# A nanobody against the helix and strand of an ATPase domain-containing protein

The surface covered by this nanobody combined one face of a helix with a neighbouring strand, offering hydrophobic side chains, polar and acidic groups, and exposed backbone. It belonged to a histidine kinase/HSP90-like ATPase domain-containing protein from an Actinomycetes bacterium, and the sequence shown may be a single domain.

Target sequence: MDEIEILLLGDLTISVAAPASETLMLLIDMAHELGEISYLDPSAGLLEIVIEFVEEPTSSVLLSMQGRGNATTEVFCSVEPLSGGVSPPADAVARLLHRTLIHADSP

Starting nanobody sequence: QVQLVESGGGSVQAGGSLRLSCAASGNTDSLVIMGWFRQGPGKEREGVASILTISGRTYYTDSVKGRFTISQDNAKNTIYLQMNSLKPEDTAMYFCAGSETFRNGRLLAENYDYWGRGTQVTVSS

Predicted structure:
């Protein structure tokens, strides 16, 4: 199994060393571990996950993918609460996503 | 651009089994969800089971849980519905459906863009 490099760039961007189609498969697997998919449009590069947090409101995490050639995909994340309150900070969610992706890709 | 063709329908006695197949052709890589719907005489079309094709995650209506199993082949061009412990209430035209987007409401017909012509399932007591 080839190792895929997954880097957290700044606070809100995850860089995946794979084409968009392969990256989407990884994100879908991650989404199933973290919550429920509420929207998926592969041609637009969009995936929305509803995640229940312990101390913050249930929130919508929207992921947008942008391919950088055939070798790399950048994943941008935004977070909003479903009904009110203060969602987790987006950078904390990005770290959660990154950690989850690294463990899902590990043997 | 996607065509769906069902097969495997027929007549069976209550308690029996049938396996439906739906072959997708055309731009099938674009499908993210596929499912089975059914419509009995004088009734509205209802969702039975669906599968998120990329991940294999499945969803079922309550009345078929434990009796029906949706699955897909490795190429993800064909889905199946294994129907066990069939009841007369399962008698219906069964339709294959697919969509290029996934939304909440995985068993709601309005979320599906492509439809097959249907295959008849008749369960006699």

Residues are numbered sequentially along each chain, without an antibody numbering scheme. All structures and binding effects described here were predicted by computation, and none is an experimental result.

Initially, the binder's CDR2 loop faced target Met25, Ile28 and His32 on the helix. CDR3 ran along the strand from target Glu36 to Asp41, and Val32 in CDR1 rested against target Pro42. Each candidate was built from and compared with the baseline, the best design up to that point.

## Leu52Ile

Leu52Ile, in CDR2, was predicted to weaken binding. The leucine had only grazed target His32, Ile37 and Leu40, and the isoleucine candidate could not be placed reliably on the target. Isoleucine branches closer to the backbone, which may have suited this space poorly.

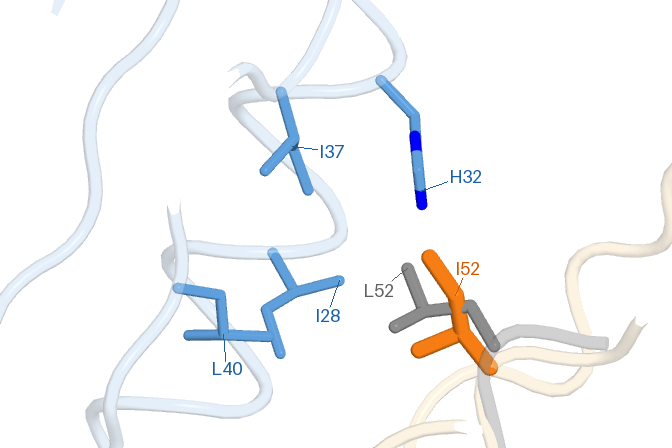
Leu52Ile near target Ile28, His32, Ile37 and Leu40, with the old side chain gray, the new one orange and target residues blue. In every panel, a dashed line is a polar contact in that particular model; the text goes by what most predictions agree on, which may be fewer bonds.

## Ile54Tyr

With Ile54Tyr, in CDR2, the modelled interaction got stronger. Isoleucine had rested on target Met25 and Ile28, whereas tyrosine reached Leu24, Ile28 and Pro42. The broad ring probably covered more of this hydrophobic patch. This candidate became the baseline.

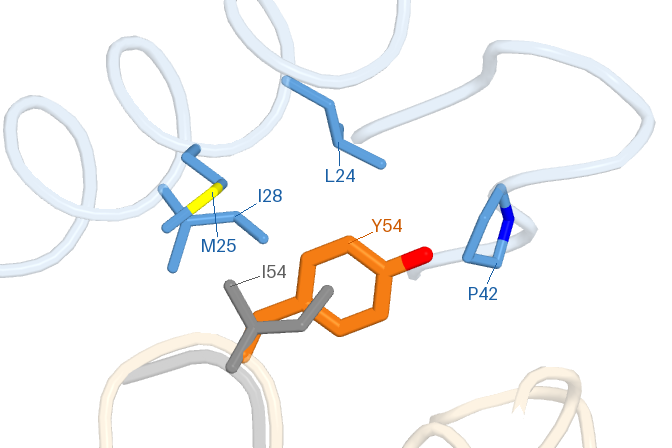
Ile54Tyr with target Leu24, Met25, Ile28 and Pro42.

## Asn104Asp

Asn104Asp, in CDR3, left predicted binding about the same and was not kept. Aspartate lost asparagine's packing against target Ser38 but preserved the hydrogen bond between the two backbones. Such a bond needs no particular side chain, which may explain the tolerance.

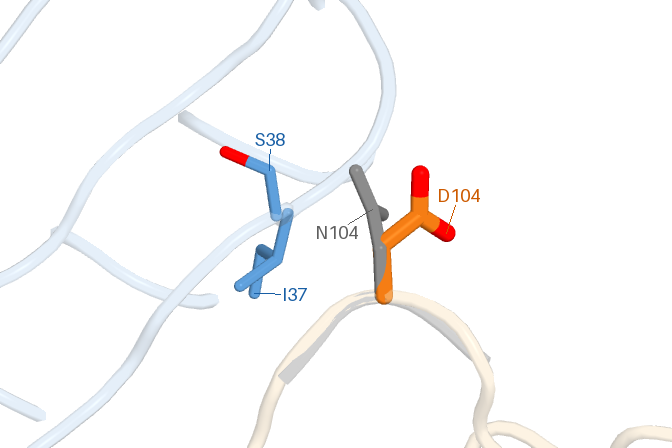
Asn104Asp beside target Ile37 and Ser38.

## Ser55Ile

Ser55Ile, in CDR2, was predicted to weaken binding greatly. Serine had formed a hydrogen bond with target His32, and its replacement left no dependable model of the complex. The likely cause was exchanging a small polar group for a bulkier side chain unable to hydrogen-bond.

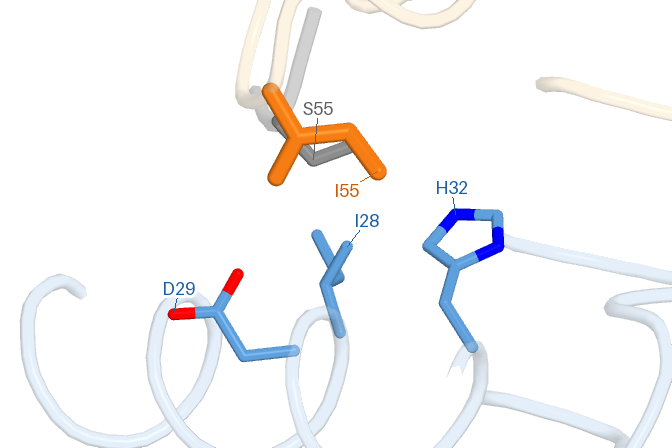
Ser55Ile near target Ile28, Asp29 and His32.

## Arg103Ser

The modelled interaction held steady with Arg103Ser, in CDR3. Arginine had lain against target Tyr39, while the short serine only brushed Ser38 and Tyr39. Elsewhere, binder Arg57 gained a salt bridge to target Glu36. Either the lost packing mattered little or the new bridge offset it, and the baseline stayed.

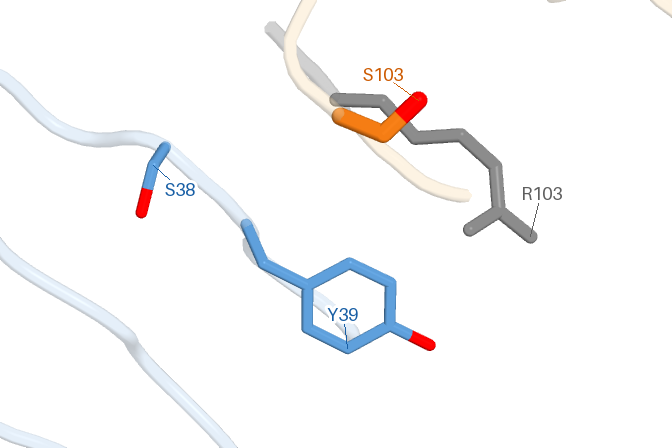
Arg103Ser beside target Ser38 and Tyr39.

## Leu52Phe

Leu52Phe was predicted to strengthen binding and was carried forward. Where leucine had made glancing contact with target Ile28, His32, Ile37 and Leu40, phenylalanine settled against each of them, apparently filling the space between helix and strand. Binder Tyr54 also gained contact with target Met25, and binder Arg106 formed a hydrogen bond to the backbone of target Ile37.

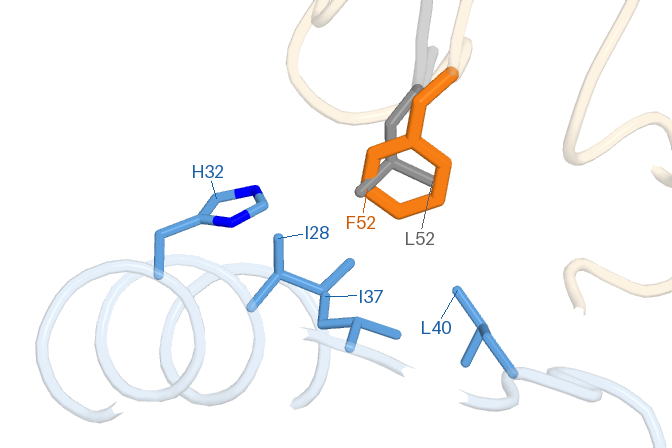
Leu52Phe among target Ile28, His32, Ile37 and Leu40.

## Arg57Leu

Arg57Leu, in CDR2, made the modelled interaction much weaker. Leucine still lay against target His32, as arginine had, and binder Phe102 gained contact with target Ser38. However, binder Phe52 lost its packing against target Ile28 and Leu40, and binder Arg106 lost its bond to Ile37. Arginine may have helped seat the loops, or its charge may have suited the nearby target Glu36.

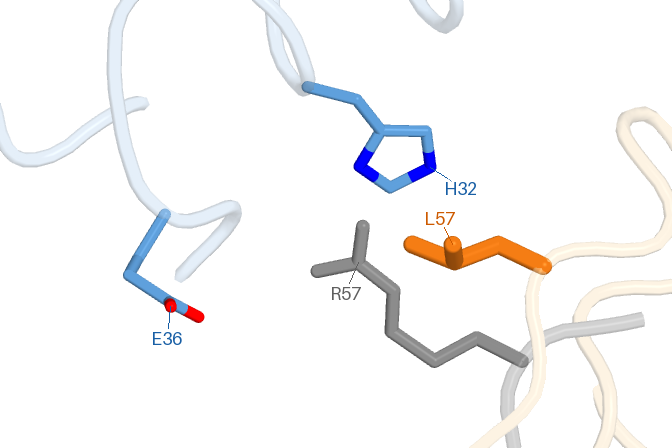
Arg57Leu with target His32 and Glu36.

## Tyr54Leu + Phe102Tyr + Asn104Leu

Together, Tyr54Leu + Phe102Tyr + Asn104Leu were predicted to weaken binding sharply. Binder Tyr54 had spanned target Leu24, Met25, Ile28, Leu40 and Pro42, but leucine retained only Ile28. In CDR3, Tyr102 kept phenylalanine's contact with target Ile37 and backbone bond to Leu40, and added Ser38. Leu104 packed against Ser38 and bonded to its backbone.

Once more, binder Phe52 lost its hold on target Ile28 and Leu40, and binder Arg106 its bond to Ile37. Looser CDR2 packing may have outweighed the gains along the strand, but no single substitution could be blamed.

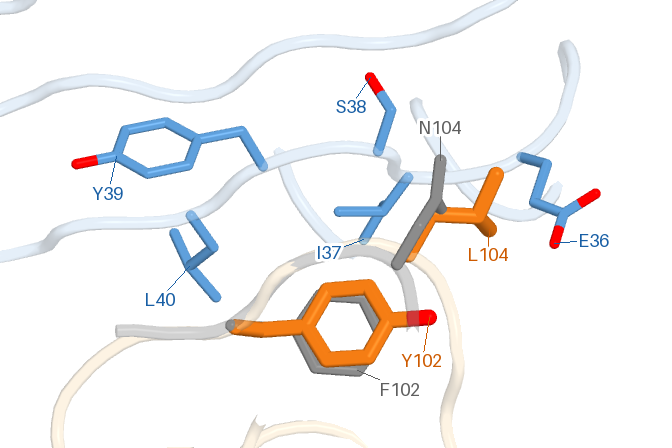
Phe102Tyr and Asn104Leu along target Glu36, Ile37, Ser38, Tyr39 and Leu40.

## Asn104Leu

On its own, Asn104Leu made no appreciable difference to predicted binding. In this baseline, asparagine only skimmed target Ile37 and Ser38. Leucine restored the backbone bond and packing with Ser38, but these evidently added little, and the candidate was not adopted.

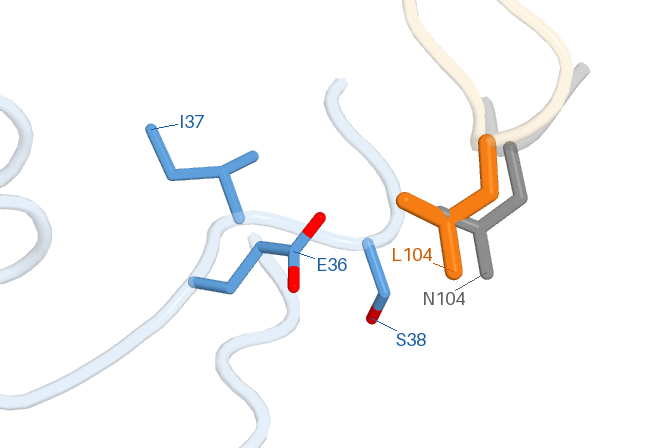
Asn104Leu beside target Glu36, Ile37 and Ser38.

## Tyr54Arg + Ser55Arg + Arg106Ile

The modelled interaction became far weaker with Tyr54Arg + Ser55Arg + Arg106Ile, and no credible binding arrangement emerged. The candidate gave up the ring on the target's hydrophobic patch, the serine bonded to target His32, and the CDR3 arginine bonded to the backbone of target Ile37. Any of these losses could have contributed.

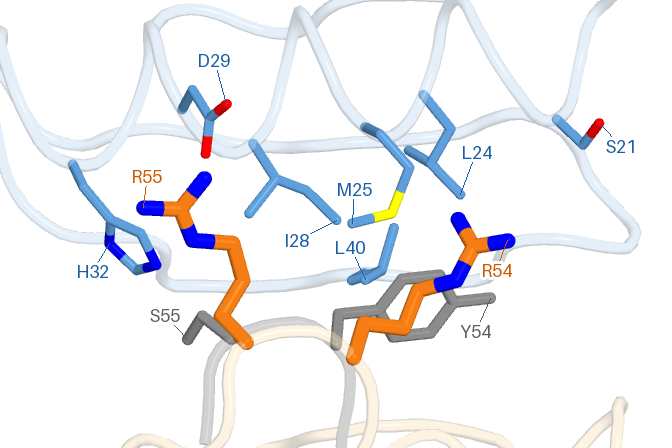
Tyr54Arg and Ser55Arg laid onto the earlier design's pose, near target Ser21, Leu24, Met25, Ile28, Asp29, His32 and Leu40.

## Arg103Lys

Arg103Lys had little effect on predicted binding and was not retained. Lysine lay against target Tyr39 just as arginine had. Since serine was also tolerated, this position seemed to need neither length nor positive charge.

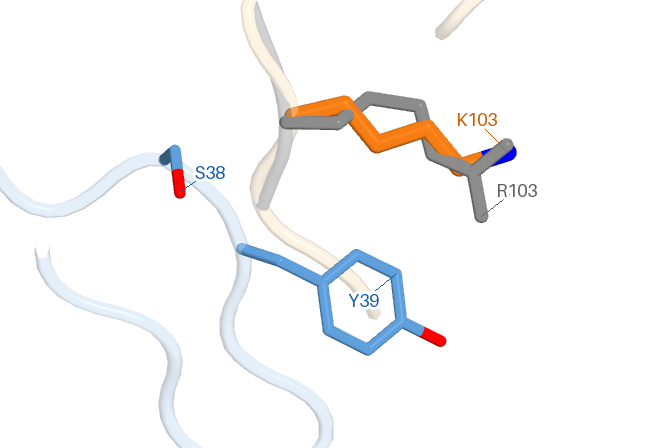
Arg103Lys beside target Ser38 and Tyr39.

## Tyr54Arg

Tyr54Arg alone was predicted to weaken binding severely. Tyrosine had covered target Leu24, Met25, Ile28, Leu40 and Pro42, whereas the arginine candidate had no trustworthy placement. Burying a charge among nonpolar side chains is costly, which probably explains the result. This substitution was therefore enough to account for the preceding triple's outcome, although its partners might also have done harm.

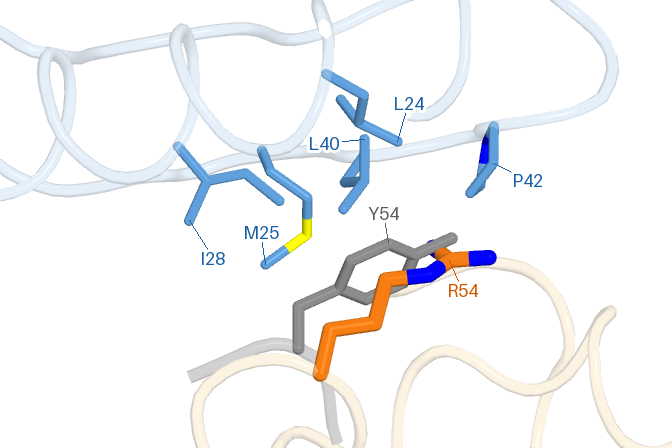
Tyr54Arg laid onto the earlier design's pose, with target Leu24, Met25, Ile28, Leu40 and Pro42.

## Thr101Ile + Phe102Tyr + Asn104Leu

Thr101Ile + Phe102Tyr + Asn104Leu, all in CDR3, gave a stronger modelled interaction and became the baseline. Ile101 kept threonine's contact with target Asp41 and added Tyr39. Tyr102 preserved the Ile37 contact and the backbone bond to target Leu40, and now also packed against Leu40. Leu104 gained packing and a backbone bond with target Ser38, although binder Arg106 lost its bond to Ile37.

Fuller coverage of the strand was a plausible explanation. Asn104Leu had been neutral alone and the other two were never tested singly, so the credit belonged to the set.

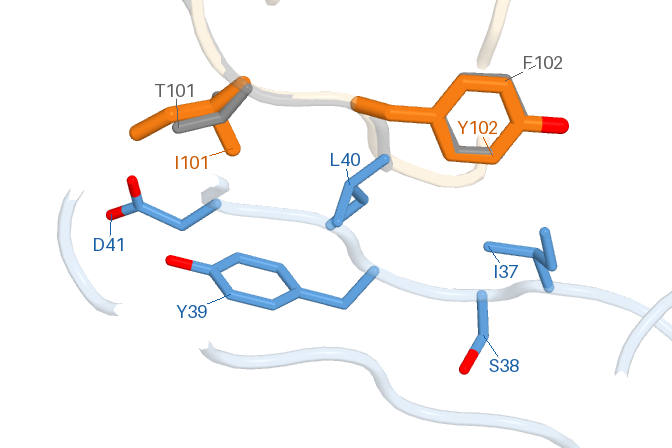
Thr101Ile and Phe102Tyr along target Ile37, Ser38, Tyr39, Leu40 and Asp41.

## Ser55Phe

Predicted binding weakened with Ser55Phe. Serine had both touched and hydrogen-bonded to target His32, while phenylalanine lay against Ile28 and Asp29 instead. Binder Arg57 also lost its packing against His32. The new contacts apparently could not compensate for those lost at the histidine.

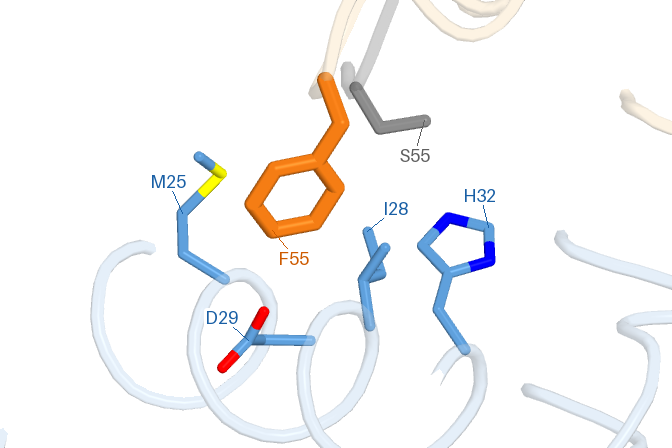
Ser55Phe near target Met25, Ile28, Asp29 and His32.

## Ser55Thr + Glu100Asp + Leu104Phe

Ser55Thr + Glu100Asp + Leu104Phe was predicted to weaken binding substantially. Despite its hydroxyl, Thr55 lost the bond to target His32 and only grazed Ile28 and Asp29. In CDR3, Asp100 stayed as marginal to target Leu40 and Pro42 as glutamate had been. Phe104 kept the backbone bond to target Ser38 but shifted its packing to Glu36, and binder Tyr102 stopped packing against target Leu40. The lost His32 bond fitted the pattern at position 55, though its share was not isolated.

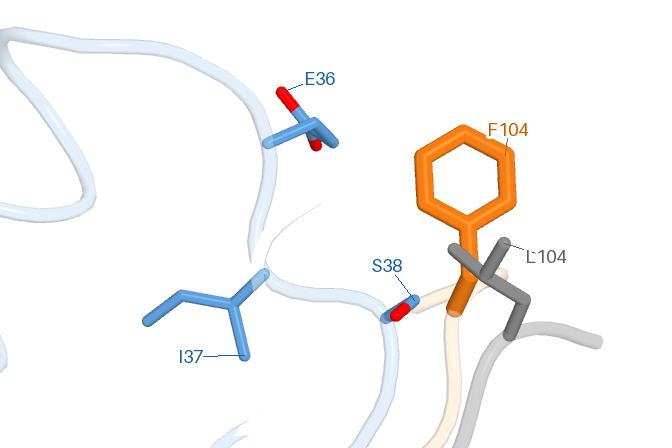
Leu104Phe beside target Glu36, Ile37 and Ser38.

## Gly105Asp

Gly105Asp, in CDR3, strengthened the modelled interaction and was carried forward. Neither residue made lasting contact with the target, so the contacts did not explain the gain. Replacing a flexible glycine can restrict a loop's shape, but that remained conjecture here.

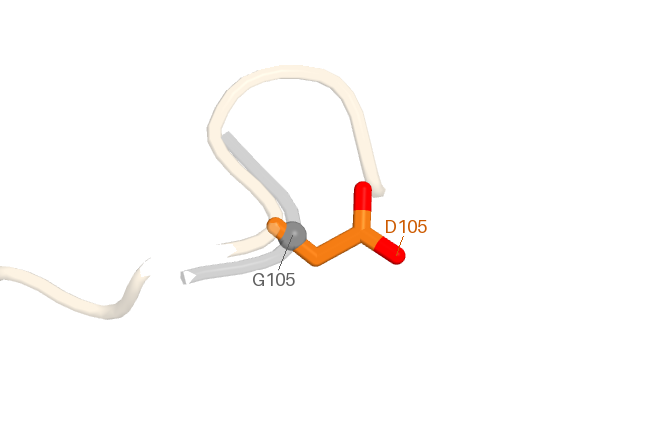
Gly105Asp, with no target residue close enough to be drawn.

## Tyr54Leu

Tyr54Leu alone left the modelled interaction essentially unchanged, and tyrosine stayed. Leucine gave up target Leu24 but retained Met25 and Ile28. A smaller hydrophobic side chain could evidently serve in this baseline, so the earlier triple containing it had not shown that a ring was essential.

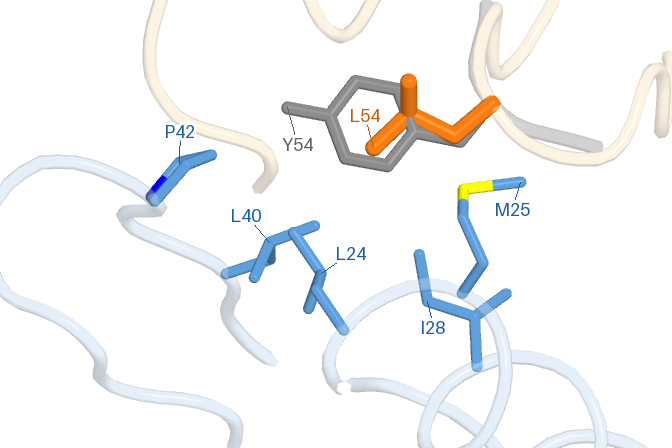
Tyr54Leu with target Leu24, Met25, Ile28, Leu40 and Pro42.

## Thr28Ala

Thr28Ala, in the binder's CDR1, was predicted to be about neutral and was not kept. Neither side chain engaged the target consistently, so there was little at the interface to lose.

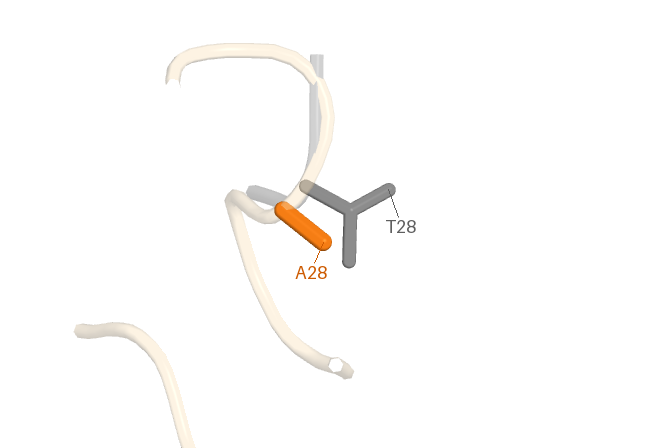
Binder Thr28Ala, with no target residue close enough to be drawn.

## The resulting design

The best design overall carried Leu52Phe + Ile54Tyr + Thr101Ile + Phe102Tyr + Asn104Leu + Gly105Asp. It was predicted to bind far more strongly than the starting nanobody, and its interface was modelled with confidence.

Final nanobody sequence: QVQLVESGGGSVQAGGSLRLSCAASGNTDSLVIMGWFRQGPGKEREGVASIFTYSGRTYYTDSVKGRFTISQDNAKNTIYLQMNSLKPEDTAMYFCAGSEIYRLDRLLAENYDYWGRGTQVTVSS

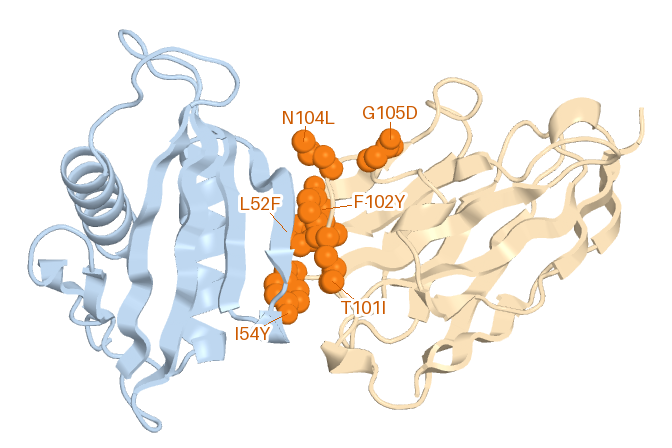
The whole final complex, with the target pale blue, the binder pale orange and side chains that differ from the start as orange spheres.

## What this target wants from a binder

At the helix, the predictions favored hydrophobic filling beside a precise polar contact. Binder position 52 did best with phenylalanine, bridging target Ile28 and His32 to Ile37 and Leu40. Position 54 needed a largely nonpolar side chain over target Leu24, Met25 and Ile28: tyrosine improved on isoleucine, and leucine matched tyrosine in a later baseline. At target His32, the predictions favored keeping the small, hydrogen-bonding Ser55 and the neighbouring Arg57.

Along the strand, they favored binder Ile101, Tyr102 and Leu104 as a set, covering target Glu36 to Asp41, with a backbone hydrogen bond from Tyr102 to target Leu40. In the final model, binder Arg106 formed a salt bridge with target Glu36, and binder Val32 still rested on target Pro42. Aspartate was preferred to glycine at position 105 for reasons unknown, while positions 103 and 104 tolerated varied single substitutions.

The changes to avoid, according to the predictions, were isoleucine at binder position 52, arginine's charge on the hydrophobic patch at 54, leucine at 57, and bulkier replacements for Ser55 that gave up its hydrogen bond to target His32.